Engineer: The target is tRNA-uridine aminocarboxypropyltransferase from Vibrionaceae: MSRYCSRCHKAHAICICDAIIKIDNPNPVILLQHPDEVSHPKNSACLLSLSLQHSVTFVGEDFSHHPQLNALLADPDITYAVLYPGENAMALSEMAAQGASAKQGVILLDGTWKKAYKMYQLSTNLQALPSIRIDACAPSQYQIRKSRKPGALSTLEAGYMALSQLSGDPTPYQPLLDSFDLLVQRQLAFIPNASKRHD

The starting minibinder is: MSEDNKGYTEADLDEAAVVFESTYQFAPDDITSDELFKEILKHLKNPKARKLIEKFIKENKDEKDVYKYKKAFKKYLQ

In silico complex, binder last:
């Protein structure tokens, strides 16, 4: 028996796989994961992929010639955009409002800012796609507290906001936030001294 | 150091694993390996789990890349 769950790769004491609610997401998600993030303790991309009925995950840095990714991008029925805050990134609400005849999908880059930047800069097929950004109209009340920078989003939170804004309806995606909160609560039980900083 | 001293139970290893993952979840993104392990040591209840972590730190003190450090730690507990 492995010390870590085979589905989410978390230590069994904080595994929440039995509590995950599967979501039928009409906007498909592609998760592009930096190799360092696969075993990273903060990796929330796995929880997102386990929660979504229509998602796929690929691991790498340079995706230019990734055959499975390129097959997905070539599908004429789906228009994918990359969540990447470049100079010409469109607000996700603006993309949703365009009412494209094709189904709309989202590509998320799972890594630190440096690693996501490198993945994007190496991957010419991603650079050829439209880029989008999440409207930062309000800081997430679900951000993990600590000495983290304000407004930084985990991959799961980014997925929640992107799917909610693209569909125009956050209600079906609430289970993503509930699952993340449950994970946080289980983790806090093992670090009680950190939670007492304000007392 | 004491690779020969394998006097740890599965419960010791399980505590080390869950405390590592829980501590890192709330750590700053730019935390160093040294800072991370100092924080982990604060939350370990079991003296044997503490010794396990201290042994790992000594054996890996030259590794500065937190992601490589984390990967080595997971392998160390398997």
């Amino acid at each position: 028996m492995s010390r870590y769950c085979s589905r989410c790769h978390k230590a069994h004491a904080i595994c929440i796989c039995d509590a995950i609610i599967k979501i039928d997401n009409p906007n498909p998600v592609i998760l592009l994961q930096h190799p360092d993030e696969v075993s990273h303790p903060k990796n929330s991309a796995c929880l997102l992929s386990l929660s979504l009925q229509h998602s796929v995950t690929f691991v790498g840095e340079d995706f230019s010639h990734h055959p499975q990714l390129n097959a997905l991008l070539a599908d004429p029925d789906i228009t994918y955009a990359v969540l990447y805050p470049g100079e010409n990134a469109m607000a996700l609400s603006e993309m949703a409002a365009q009412g494209a005849s094709a189904k709309q999908g989202v590509i998320l880059l799972d890594g630190t800012w440096k690693k996501a930047y490198k993945m994007y800069q190496l991957s010419t097929n991603l650079q050829a796609l439209p880029s989008i950004r999440i409207d930062a109209c309000a800081p997430s009340q679900y951000q993990i507290r600590k000495s983290r920078k304000p407004g930084a989003l985990s991959t799961l939170e980014a997925g929640y906001m992107a799917l909610s804004q693209l569909s125009g309806d956050p209600t079906p995606y609430q289970p993503l936030l509930d699952s993340f909160d449950l994970l946080v609560q289980r983790q806090l039980a093992f670090i009680p001294n950190a939670s007492k900083r304000h007392d | 150091m004491s690779e020969d001293n394998k006097g740890y139970t599965e419960a010791d290893l399980d505590e080390a694993a869950v405390v590592f993952e829980s501590t890192y979840q709330f750590a700053p993104d730019d935390i160093t390996s040294d800072e991370l392990f100092k924080e982990i040591l604060k939350h370990l209840k079991n003296p044997k789990a503490r010794k396990l972590i201290e042994k790992f730190i000594k054996e890996n003190k030259d590794e500065k890349d937190v992601y490589k450090y984390k990967k080595a730690f997971k392998k160390y507990l398997q």

Analyst: Every structure and binding outcome here comes from computation rather than measurement.

Engineer: The binder's Glu10, in helix 1, forms a salt bridge with target Arg3. What does Glu10Asp do?

Analyst: It is predicted to be tolerated, and the starting design remains the current lead. Asp10 keeps the bridge and adds a hydrogen bond from its backbone to Arg3, so either acid seems able to reach.

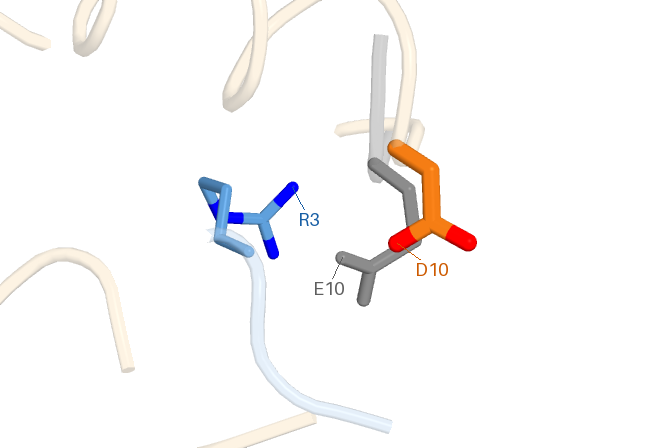
Glu10Asp beside target Arg3, with the old side chain gray, the new one orange and the target blue. Throughout, dashed lines are the polar contacts of just the one model drawn; the description keeps to bonds found in a majority of the models.

Engineer: What about Phe26Val? That helix 1 ring rests against target Val184, Gln187, Leu188 and Ile191.

Analyst: Computed binding goes down, so Phe26 stays. No reliable bound arrangement emerges. Short, beta-branched valine may reach this largely hydrophobic patch poorly and suit the helix less well.

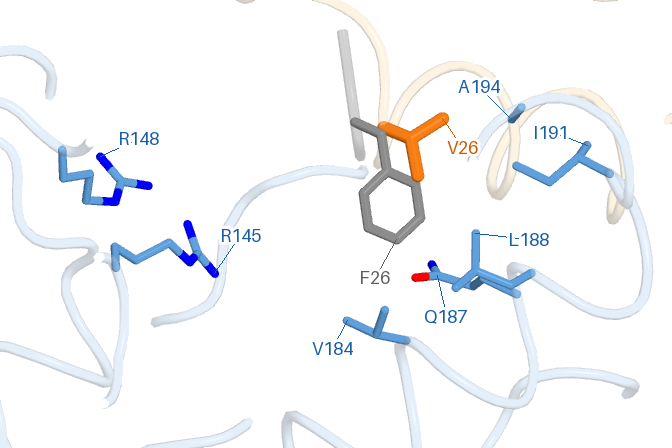
Phe26Val with target Val184, Gln187, Leu188 and Ile191.

Engineer: And Ala17Val, Tyr24Leu and Ala27Gln together? Ala17 touches target Arg3 and Tyr4, Tyr24 contacts target His40, Pro41 and Lys42, and Ala27's backbone bonds to that lysine.

Analyst: The variant is level by the score and is not kept. Val17 retains only Tyr4 and Leu24 only Pro41, while Gln27 preserves the backbone bond. A new hydrogen bond from binder Lys70 to target His9 may help offset the losses.

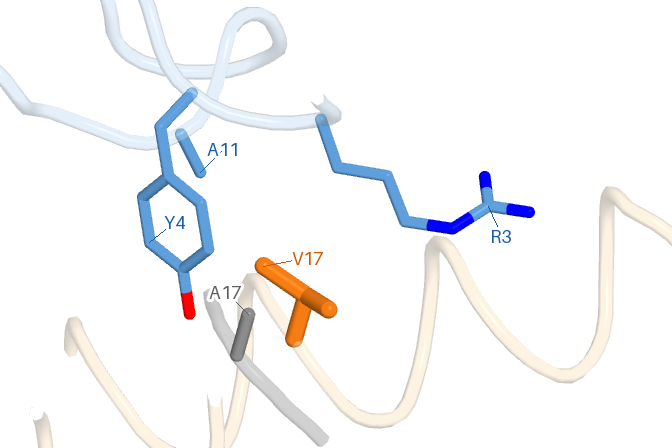
Ala17Val with target Arg3, Tyr4 and Ala11.

Engineer: Asp34, in binder helix 2, has no lasting contact with the target. How does Asp34Ser fare?

Analyst: It is predicted to be severely damaging and is dropped. The binder's placement becomes uncertain. Contacts do not explain this, though the aspartate might support the binder's own fold.

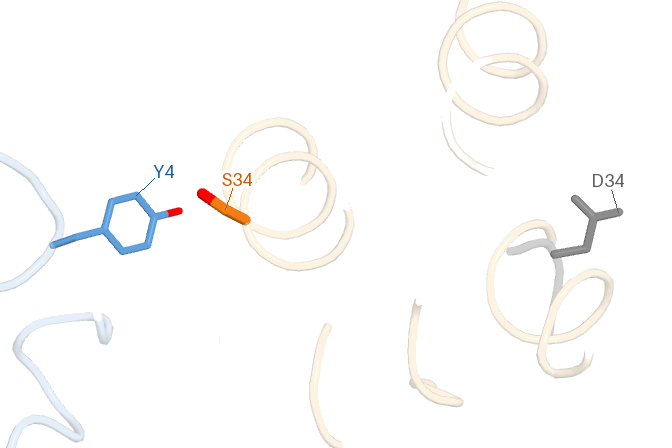
Asp34Ser laid onto the earlier design's pose, with target Tyr4.

Engineer: Take Glu10Val, Val19Ala and Phe26Tyr. Glu10 pairs with target Arg3, Val19 grazes target Phe190 and Ile191, and Phe26 covers the hydrophobic patch.

Analyst: This variant underperforms badly in silico, leaving the current lead unchanged. It has no dependable docking. Losing a salt bridge or burying a hydroxyl could contribute, but the effects cannot be separated.

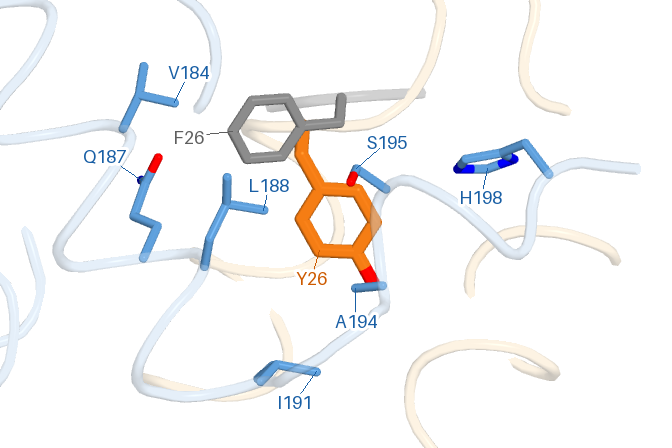
Phe26Tyr with target Val184, Gln187, Leu188 and Ile191.

Engineer: What of Gln25Ser, Phe26Leu and His43Asn? Gln25 leans on target Gln187, Phe26 on the same patch as before, and His43, in helix 2, on target Ile191, Asn193 and Ala194.

Analyst: Computed binding goes up sharply, and all three enter the current lead. Ser25 hydrogen-bonds to Gln187 and the backbone of target Pro41, Leu26 keeps the ring's partners, and Asn43 touches Ile191. Serine may help by linking two stretches of the target, although no edit can be credited alone.

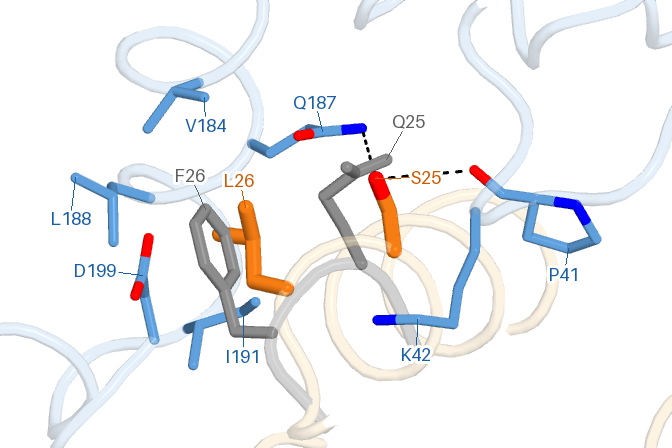
Phe26Leu and Gln25Ser with target Pro41, Val184, Gln187, Leu188 and Ile191.

Engineer: Binder Asp14 makes a salt bridge from helix 1 to target Arg3. What happens with Asp14Glu?

Analyst: It is inferior by the score, so Asp14 stays. Glu14 only brushes target Arg3, His12 and Ala13. The charge is unchanged, suggesting that the extra methylene misplaces the carboxylate.

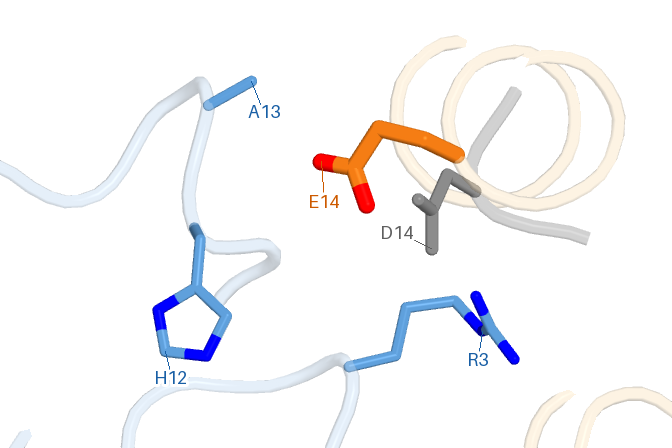
Asp14Glu with target Arg3, His12 and Ala13.

Engineer: How about Leu13Lys, Asn46Ser and Val66Pro? Leu13 lies against target Arg3, while Asn46 in a loop and Val66 in helix 4 have no regular target partner.

Analyst: The combination is predicted to be advantageous and becomes the current lead. Lys13 still lies against Arg3, the other two gain no partners, and binder Lys70 loses target Pro41. These contacts leave the gain unexplained.

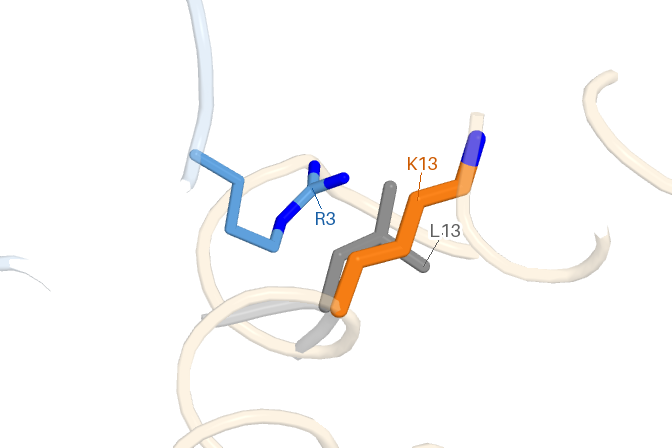
Leu13Lys beside target Arg3.

Engineer: Consider Leu26Tyr, Lys42Arg and Tyr67His. Leu26 occupies the hydrophobic patch, binder Lys42 bonds to target Asn193 and Ser195, and Tyr67 contacts target Asp36, Glu37, His40 and Thr112.

Analyst: Computed binding goes down, and none is carried forward. Tyr26 trades target Val184 and Gln187 for Ala194, Arg42 loses Ser195, and His67 keeps only Asp36 and His40. Binder Glu39 also loses Ser195, so a looser hold on that target loop may contribute.

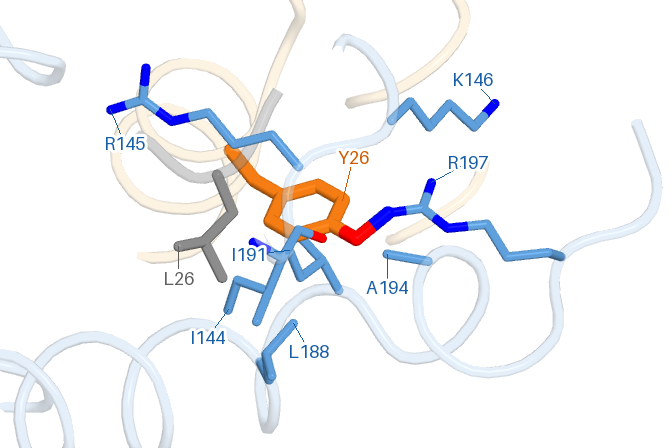
Leu26Tyr with target Leu188, Ile191 and Ala194.

Engineer: And Leu26Glu, Ala27Phe and Asn43Asp? Besides Leu26's patch, these involve Ala27's backbone bond to target Lys42 and Asn43's contacts with target Ile191 and Asn193.

Analyst: The variant is far inferior by the score and is set aside. No trustworthy complex is predicted. Placing acids beside hydrophobic side chains plausibly costs hydration, though the bulky Phe27 could also matter.

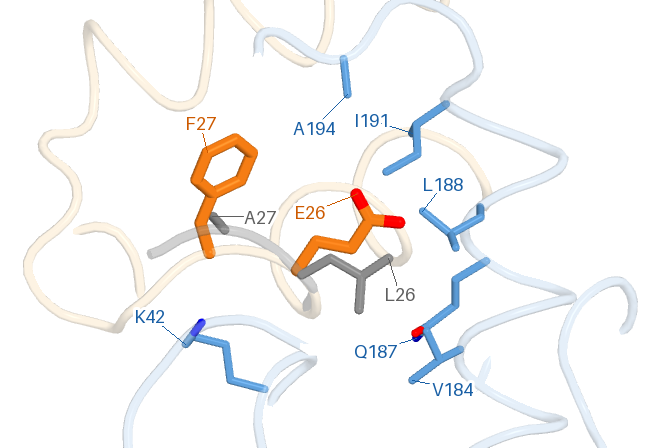
Leu26Glu and Ala27Phe laid onto the earlier design's pose, with target Lys42, Val184, Leu188 and Ile191.

Engineer: Lys70, in binder helix 4, sits against target His40. What does Lys70Phe give?

Analyst: It outperforms the current lead in silico and takes its place. Phe70 settles on target Pro41, and aromatic rings often pair well with proline, a likely reason. Other contacts shift too: binder Tyr24 loses its hydrogen bond to His40 and gains one through its backbone to target Lys42.

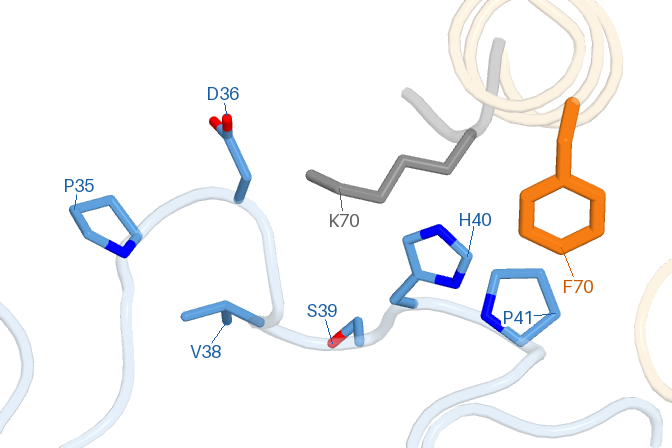
Lys70Phe with target Ser39, His40 and Pro41.

Engineer: What about Lys42Met, in binder helix 2? The lysine bonds to target Ser195 and, through its backbone, to Asn193.

Analyst: Computed binding holds about steady, and lysine stays. Met42 loses Ser195 but keeps the backbone bond and rests against Asn193, perhaps an even exchange.

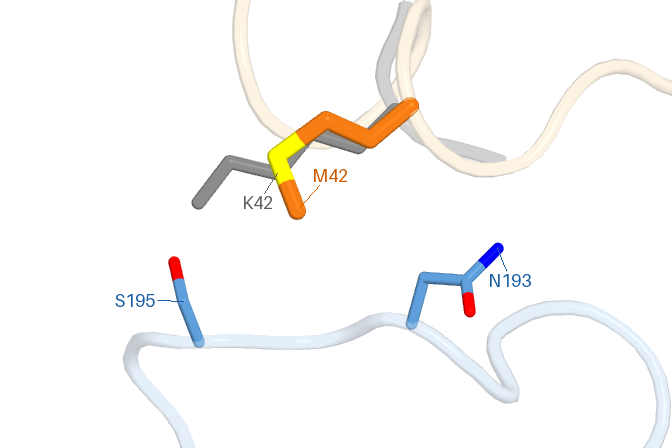
Lys42Met with target Asn193 and Ser195.

Engineer: Suppose Ala27Glu, Lys42Gln and Lys74Met come together. Ala27 bonds to target Lys42, the binder's own Lys42 holds target Asn193 and Ser195, and Lys74 touches target Tyr4.

Analyst: That is predicted to be strongly damaging, so the current lead stands. Glu27 adds a salt bridge to target Arg197 and Met74 keeps Tyr4, but Gln42 loses the lysine's hydrogen bonds. Since Met42 gives up Ser195 without a clear cost, the lost backbone bond is the likelier suspect, though it is not isolated.

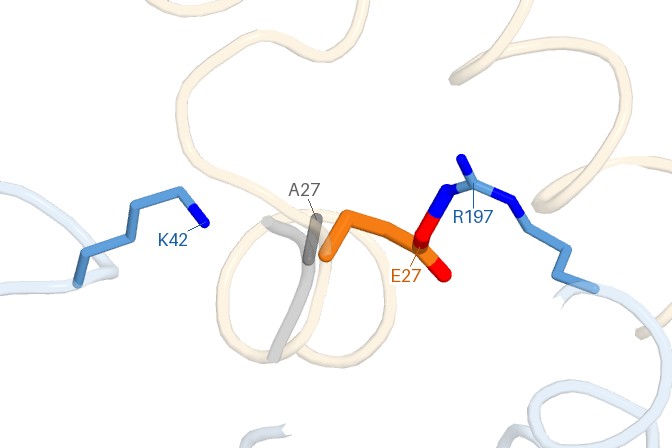
Ala27Glu with target Lys42 and Arg197.

Engineer: Binder Lys13 lies alongside target Arg3. How does Lys13Arg compare?

Analyst: It performs about equally in silico and is not adopted. Arg13 maintains the contact while bringing like charges close, suggesting that packing here can accommodate some repulsion.

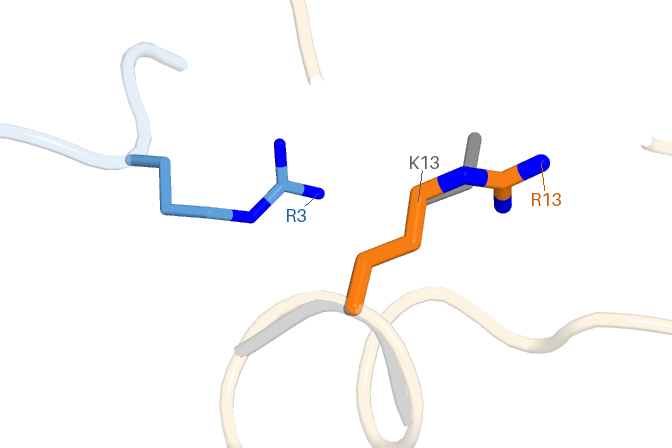
Lys13Arg beside target Arg3.

Engineer: What follows from Val18Ala, Asp29Gln and Asn43Met? Val18 nestles among target Ala11, Ala13, Ile14 and Phe190, Asp29 forms a salt bridge with target Lys42, and Asn43 contacts target Ile191 and Asn193.

Analyst: The variant underperforms in silico and is discarded. Ala18 reaches only Phe190, Gln29 loses the bridge, and Met43 touches target Ile191 and Pro192 without bonding to Asn193. Any of these losses could account for the decline.

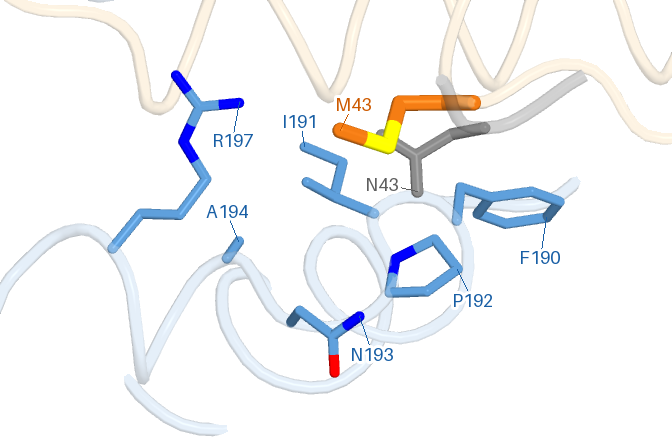
Asn43Met with target Ile191, Pro192 and Asn193.

Engineer: And Asp14Asn, Leu26Gln and Tyr67Gly? Asp14 pairs with target Arg3, Leu26 covers the hydrophobic patch, and Tyr67 now contacts target Val38, His40 and Pro41.

Analyst: Together they are predicted to be tolerated, without displacing the current lead. Asn14 hydrogen-bonds to Arg3, Gln26 bonds to target Gln187 and touches Ile191, and Gly67 scarcely reaches His40. The new hydrogen bonds may compensate for reduced packing.

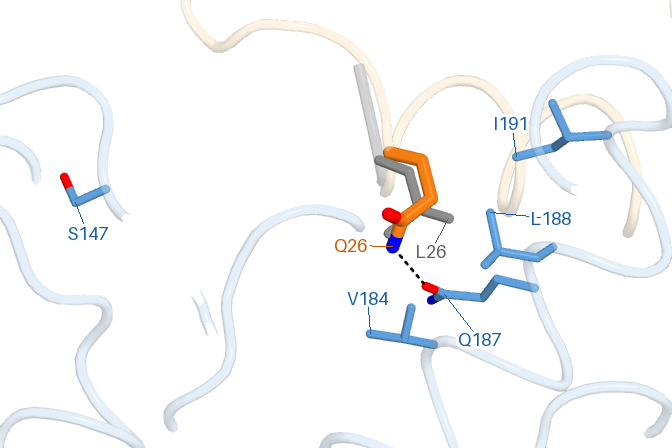
Leu26Gln with target Val184, Gln187, Leu188 and Ile191.

Engineer: Which design is best overall?

Analyst: The one carrying Leu13Lys, Gln25Ser, Phe26Leu, His43Asn, Asn46Ser, Val66Pro and Lys70Phe. It is far superior to the start by the score, with a confidently predicted interface: MSEDNKGYTEADKDEAAVVFESTYSLAPDDITSDELFKEILKNLKSPKARKLIEKFIKENKDEKDPYKYFKAFKKYLQ

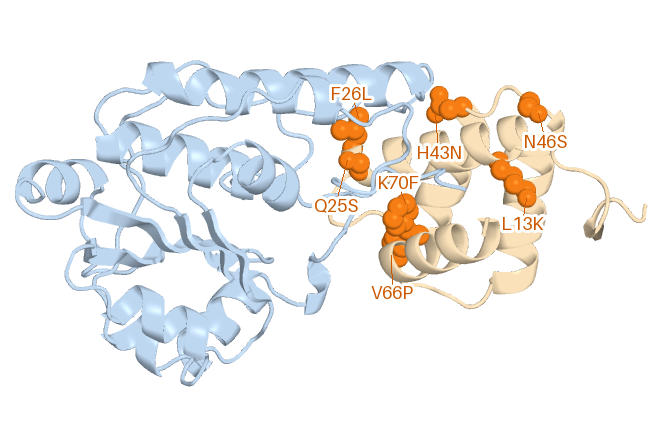
The whole final complex, with the target pale blue, the binder pale orange and side chains that differ from the start as orange spheres.

Engineer: What does this target want from a binder?

Analyst: The predictions favor an interface built around binder helix 1. Acids at 10 and 14 face target Arg3, with either length accepted at 10 but a short side chain preferred at 14. Val18 fills a hydrophobic site, and small, polar Ser25 links target Pro41 and Gln187. Leucine at 26 suits the patch around target Leu188, though glutamine passes in one combination.

Elsewhere they favor an aromatic ring at 70 against target Pro41, and appear to favor keeping Asp29 beside target Lys42 and hydrogen bonds from binder 39, 42 and 43 to the target's Asn193–Ser195 loop.

They argue against glutamate at 14, valine at 26 and serine at 34, even though 34 has no steady target contact. Tyrosine and glutamate at 26 also look risky, with the caution that both appear only alongside other edits.